Engineer: What surface does this binder cover?

Analyst: A mostly helical patch on a MalT-like TPR region domain-containing protein from Bradyrhizobium canariense, hydrophobic in the middle and charged at the edges. All structures and outcomes here are computed, with each mutation's effect inferred from how a model rates the interface.

Engineer: The target sequence is: MEQARLAIAASSEIRDRWCLPRIHTICGRILQSLGEIDAAEANLRMAVDIAAAQSAKGAQLQAASSLGRLWLGQGKPQQAREMLAPVYCWFTEGFETRDLKMAKVLLDELSA

The starting binder is: QSNIETEIREGKFKDDDDDDKEYLIVDVFLSKDGKKRIRFAMRRINDDGELKFRVKVFRNGDDPKKPKKEYIV

This is the structural model for those sequences.
């Protein structure tokens, strides 16, 4: 249901010409920095959902890491860990990349 | 909590340099009556061979030539 609504809200041309998970991640991070926490969470959840539907694992990791850090700042480390860990654990290579290194740092923080 | 609506469309944005540039306009509505929103005008840029975004952020009533914040991300 949410996937169909998101697809209807953004035209097929926009989905083809832009990386929507990255767009929502950027907007979510900026909204968070502006103190608009509910709007930030909504956009980051949307980014995770779109990336998952596209099987775009790299974009999913980026969005999930941002959402996890938002939830950590809200005092919700268990929720963040339960969401991020499966995304991180899907990867079997590339652990030298910035995205996977930063996700590991976050996961370690979520377990403290 | 998650009744935040986000609308996305392409559009031309008349700012300081180039009226022909196409932007992605992202409107994030902070109220159900639509009177409070934050608008992102986003454009792809090439920064030393790296794809980044120039992002301009506006609130209702802002001068389109004077964004509240700008980002390169």
């Amino acid at each position: 249901m949410e996937q169909a609504r998101l697809a209807i809200a953004a035209s097929s041309e926009i989905r083809d010409r832009w990386c929507l998970p990255r767009i929502h991640t950027i907007c979510g991070r900026i909204l968070q920095s502006l103190g608009e926490i509910d709007a930030a969470e909504a956009n980051l959840r949307m980014a995770v959902d779109i990336a998952a539907a596209q099987s775009a694992k790299g974009a999913q990791l980026q969005a999930a890491s941002s959402l996890g850090r938002l939830w950590l700042g809200q005092g919700k480390p268990q929720q963040a860990r339960e969401m991020l860990a499966p995304v991180y654990c899907w990867f079997t290579e590339g652990f030298e990349t910035r995205d996977l290194k930063m996700a590991k740092v976050l996961l370690d923080e979520l377990s403290a | 909590q998650s009744n935040i609506e986000t609308e996305i469309r392409e559009g031309k944005f008349k700012d300081d340099d180039d009226d022909d540039k196409e932007y992605l306009i992202v409107d994030v509505f902070l109220s159900k009556d639509g009177k409070k929103r934050i608008r992102f005008a986003m454009r792809r840029i090439n920064d030393d061979g790296e794809l980044k975004f120039r992002v301009k952020v506006f609130r209702n009533g802002d001068d389109p030539k004077k964004p509240k914040k700008e980002y390169i991300v």

How do they fit together?

Analyst: The binder lays five strands across the patch. Its Leu24, Val26, Val28, Phe40 and Met42 cover the target's Ile23, Cys27, Ile30, Leu31 and their neighbours. This design is our first baseline.

Engineer: What happens with Leu30Phe+Arg44Pro+Phe53Tyr?

Analyst: The variant is predicted to be neutral, so the baseline stays. Binder Phe30 adds contact with target Ala39. Pro44 loses a hydrogen bond to the target's Arg17 backbone but still touches its Trp18, which Tyr53 leaves.

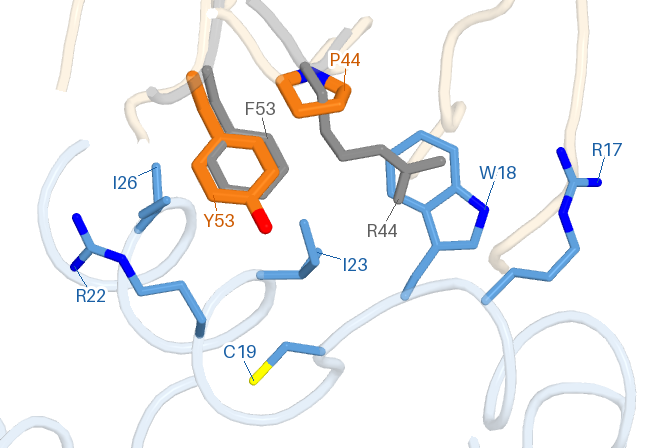
Phe53Tyr and Arg44Pro near target Arg17, Trp18, Arg22, Ile23 and Ile26, with old side chains gray, new ones orange and target residues blue. Only one of the repeated predictions is pictured each time, with dashes for its possible hydrogen bonds; the description keeps to bonds found in a majority of the models.

Engineer: And Glu10Arg+Val28Leu+Phe40Leu?

Analyst: The modelled interface deteriorates sharply. In strand 1, Arg10 pairs with target Glu13, abandoning glutamate's salt bridge to Arg17 and hydrogen bond to Trp18. Leu28 still meets target Leu31, but Leu40 keeps only Cys27, uncovering Ile30. Lost central packing may contribute, though no mutation is isolated.

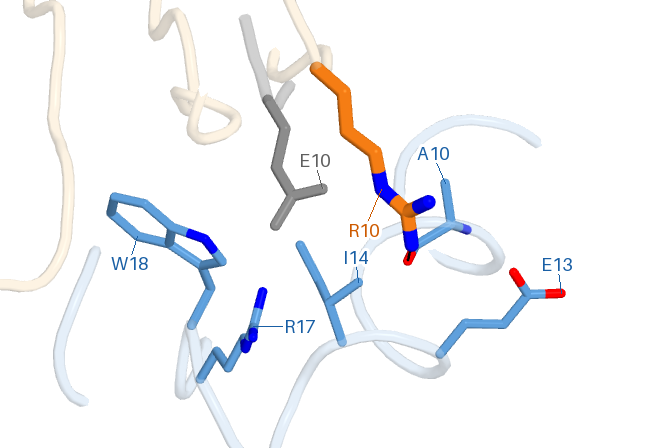
Glu10Arg beside target Glu13, Ile14, Arg17 and Trp18.

Engineer: How about Glu10Pro+Arg44Glu?

Analyst: It ranks level with the baseline. Binder Pro10 retains contact with target Ile14, and Glu44 with Trp18. Both positions lose their polar bonds, which therefore look dispensable.

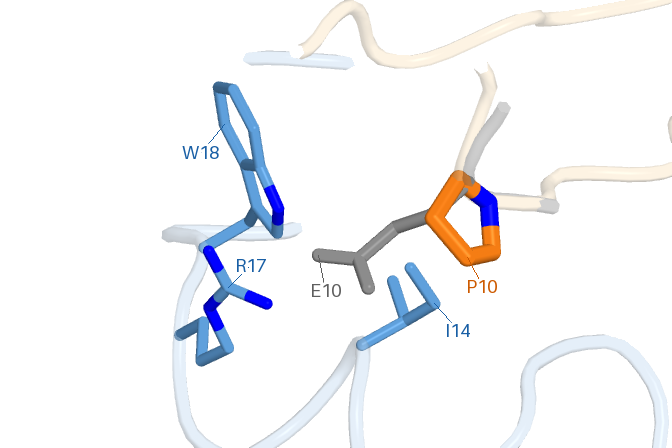
Glu10Pro near target Ile14, Arg17 and Trp18.

Engineer: What does Met42Glu+Arg44Phe do?

Analyst: It comes out far behind in the prediction, and the model cannot place the binder reliably. Met42, in strand 3, lies against target Ile23, Ile26 and Cys27. Burying a carboxylate there would be costly, a plausible cause, though Phe44 may share responsibility.

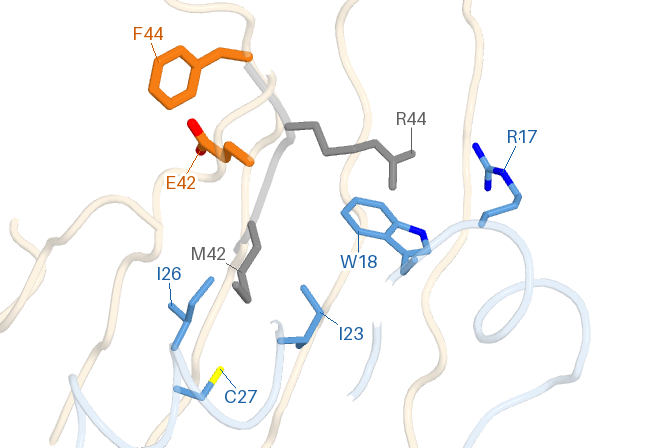
Met42Glu and Arg44Phe laid onto the baseline pose, near target Arg17, Trp18, Ile23, Ile26 and Cys27.

Engineer: And Leu24Ile+Phe40Met+Val73Phe?

Analyst: The ranking holds steady. Binder Met40 keeps phenylalanine's partners, target Cys27, Ile30 and Leu31, as suits a long hydrophobic chain. Ile24 loses target Ile14 and Trp18, while Phe73 extends from Ile26 to Arg29 and Ile30. Gains and losses may cancel.

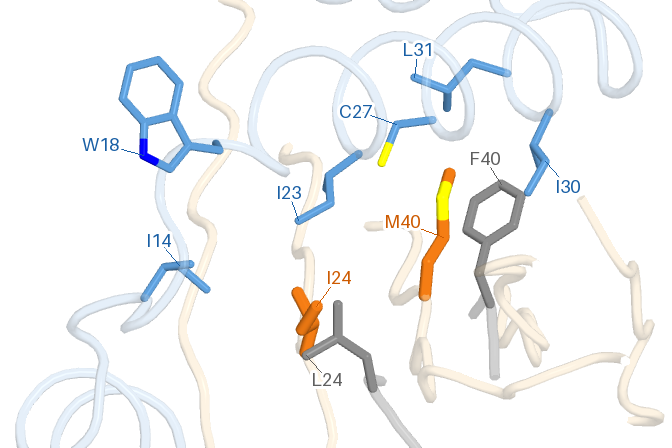
Phe40Met and Leu24Ile among target Ile14, Trp18, Ile23, Cys27, Ile30 and Leu31.

Engineer: Where does Ile38Leu+Tyr71Phe land?

Analyst: About even by the score. Binder Leu38 only grazes target Leu31 and Glu36, where isoleucine sits snugly. Phe71 still rests on target Ile30, suggesting the tyrosine hydroxyl is unnecessary.

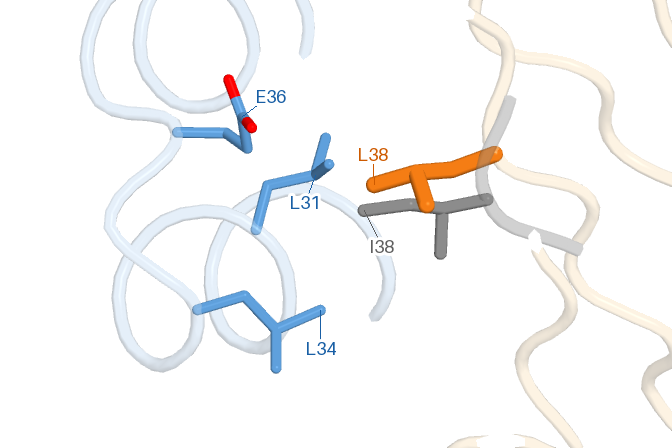
Ile38Leu beside target Leu31, Leu34 and Glu36.

Engineer: What about Glu10Lys+Arg44Ser+Phe53Leu?

Analyst: Predicted neutral, so we keep the starting design. Binder Lys10 has no lasting partner, Ser44 just brushes target Trp18, and Leu53 keeps Trp18 and Arg22 but leaves Ile23 and Ile26. This edge seems forgiving.

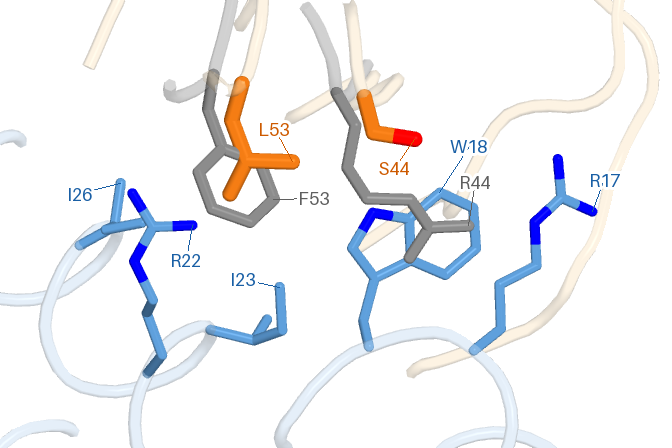
Phe53Leu and Arg44Ser near target Arg17, Trp18, Arg22, Ile23 and Ile26.

Engineer: And Gln1Ser+Asn3Phe+Phe53Leu?

Analyst: The modelled interface improves, and this becomes the baseline. The contacts don't explain why. Binder Ser1 and Phe3, in the opening loop, make no stable contact, and Leu53, in strand 4, touches only target Arg22. The gain belongs to the combination.

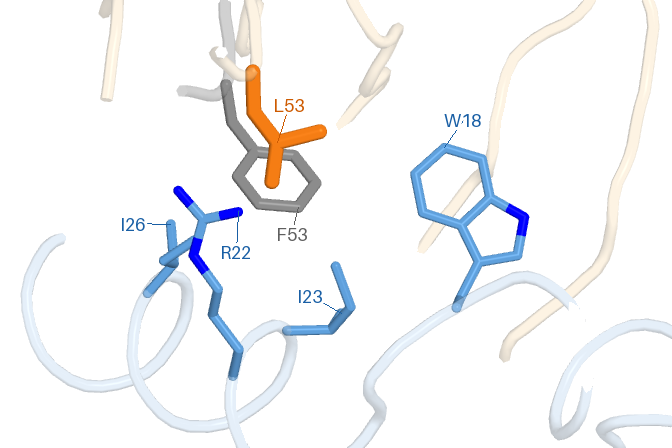
Phe53Leu near target Trp18, Arg22, Ile23 and Ile26.

Engineer: From there, what does Glu10Arg+Leu30Val+Val73Pro do?

Analyst: It ranks much lower, and the pose shifts. Binder Arg10 leaves target Arg17 and Trp18 to pair with Asp16, near the like-charged Arg15. Val30 meets target Leu31. Pro73 loses packing on target Ile26 and a backbone hydrogen bond to Arg22. Both Arg10 variants fare badly, but Lys10 is tolerated, so charge alone seems an insufficient explanation.

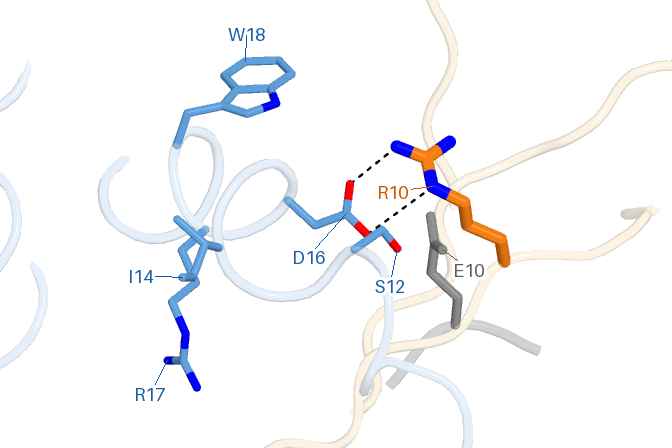
Glu10Arg near target Ile14, Asp16, Arg17 and Trp18.

Engineer: How does Arg44Leu+Arg59Ala fare?

Analyst: It ties with the baseline in the prediction. Binder Leu44 stays against target Trp18 without the hydrogen bond to Arg17, and Ala59 gives up a salt bridge to target Glu36. Such edge bonds may add little because water competes for them.

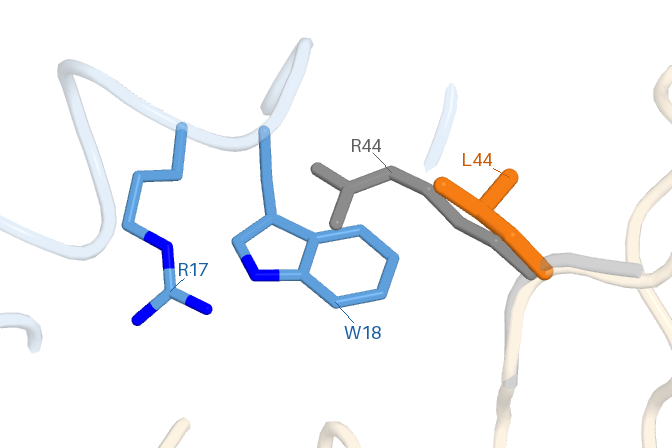
Arg44Leu beside target Arg17 and Trp18.

Engineer: And Met42Phe+Val73Phe?

Analyst: The score hardly moves. Binder Phe42 spreads from target Ile23 onto Ile26 and Cys27, and Phe73 adds Ile30, while Thr6 loses its hydrogen bond to target Asn43. The hydrophobic centre accommodates a ring at 42 without evident reward.

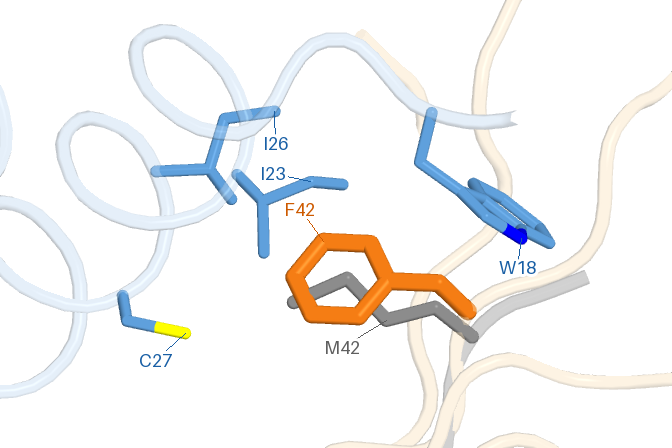
Met42Phe near target Trp18, Ile23, Ile26 and Cys27.

Engineer: What of Ile8Met+Lys69His?

Analyst: Neither ahead nor behind in the prediction. Binder Met8 reaches beyond target His24 to Ile14, Leu20 and Ile23, and His69 takes over lysine's contact with Leu34. Touching more residues does not guarantee a higher rank.

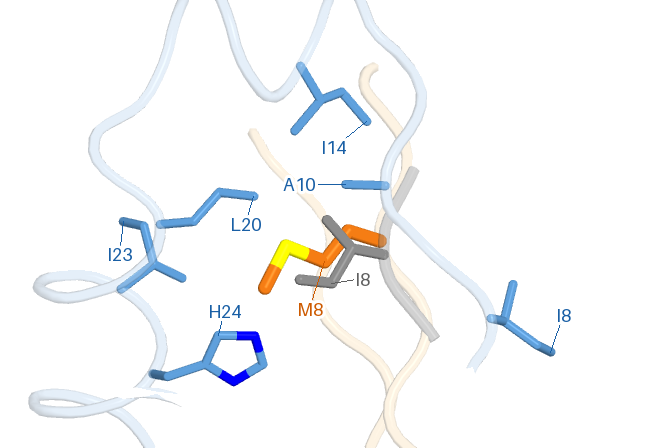
Ile8Met among target Ile14, Leu20, Ile23 and His24.

Engineer: And Lys68Leu+Val73Phe?

Analyst: This variant is superior by the score and becomes the baseline. Both mutations are in strand 5. Leu68 lightly touches target Leu34, where lysine had no steady partner. Phe73 loses the backbone bond to target Arg22 but covers Ile30 as well as Ile26. Extra hydrophobic coverage may help, yet Phe73 also appears in neutral variants and cannot take sole credit.

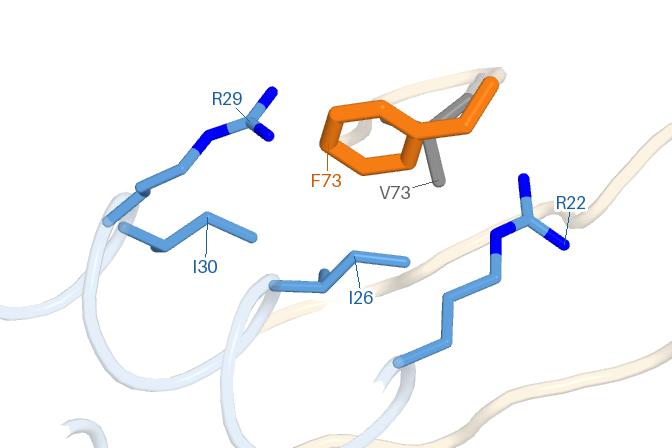
Val73Phe near target Arg22, Ile26, Arg29 and Ile30.

Engineer: What follows from Ile8Asn+Glu22Asp+Val28Tyr?

Analyst: The prediction is strongly deleterious. Binder Asn8 leaves target Ile14 and His24 for the target's Ile8 and Ala9, and Asp22 loses a faint contact with Arg17. Tyr28, in strand 2, keeps target Leu31, adds Cys27 and hydrogen-bonds to Asn43, while binder Thr6 loses Asn43 and Val26 loses Cys27. Crowding by tyrosine or polarity at 8 could be responsible.

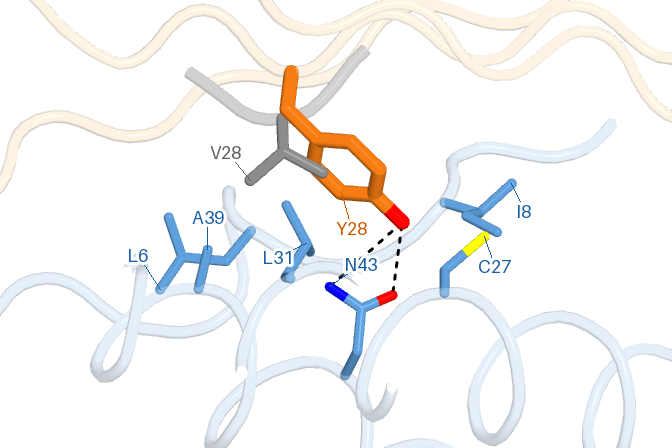
Val28Tyr near target Cys27, Leu31, Ala39 and Asn43.

Engineer: And Glu10Met+Tyr71Lys?

Analyst: The modelled interface is essentially unchanged. Binder Met10 keeps target Ile14 without glutamate's polar bonds. Lys71 still lies on target Ile30, presumably through its hydrocarbon stem.

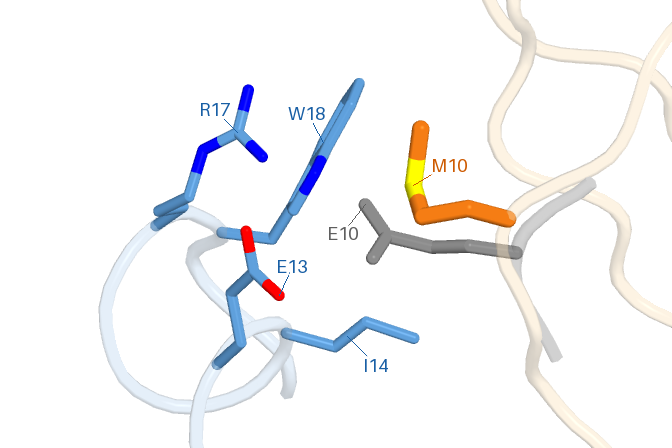
Glu10Met near target Glu13, Ile14, Arg17 and Trp18.

Engineer: How does Ile4Val+Glu10Lys compare?

Analyst: It ranks alongside the baseline, which stays. The smaller Val4, in the binder's opening loop, preserves contact with target Asp38, Ala39 and Ala42. Lys10 keeps target Ile14 and bridges to Glu13 instead of Arg17, suggesting this rim accepts either charge.

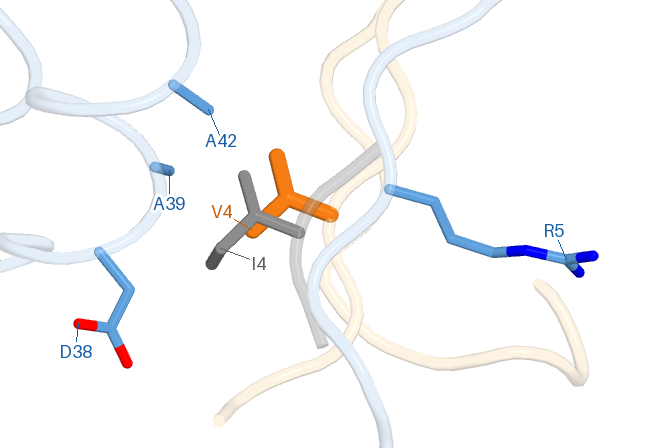
Ile4Val near target Arg5, Asp38, Ala39 and Ala42.

Engineer: Which design is best overall?

Analyst: The one carrying Gln1Ser+Asn3Phe+Phe53Leu+Lys68Leu+Val73Phe. It ranks higher than the start, with a confidently predicted interface.

Its sequence is: SSFIETEIREGKFKDDDDDDKEYLIVDVFLSKDGKKRIRFAMRRINDDGELKLRVKVFRNGDDPKKPLKEYIF

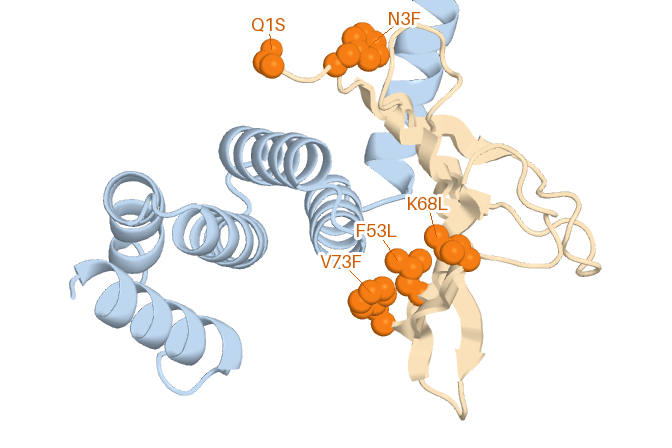
The whole final complex, with the target pale blue, the binder pale orange and side chains that differ from the start as orange spheres.

Engineer: So what does this target want from a binder?

Analyst: The predictions favor hydrophobic cover over target Ile23, Ile26, Cys27, Ile30 and Leu31. On the binder, that means aliphatic residues at 24, 26, 28 and 38, phenylalanine or methionine at 40 and 42, and isoleucine or methionine at 8. The best design extends that cover with Leu68 and Phe73.

The rim looks permissive. Binder positions 10, 44, 53 and 71 accept varied side chains, and the salt bridges to target Arg17 and Glu36 appear optional.

The predictions caution against charge at binder position 42, leucine at 40, asparagine at 8, tyrosine at 28, proline at 73 and arginine at 10. Each appears only alongside other mutations, so these are suspects rather than established causes.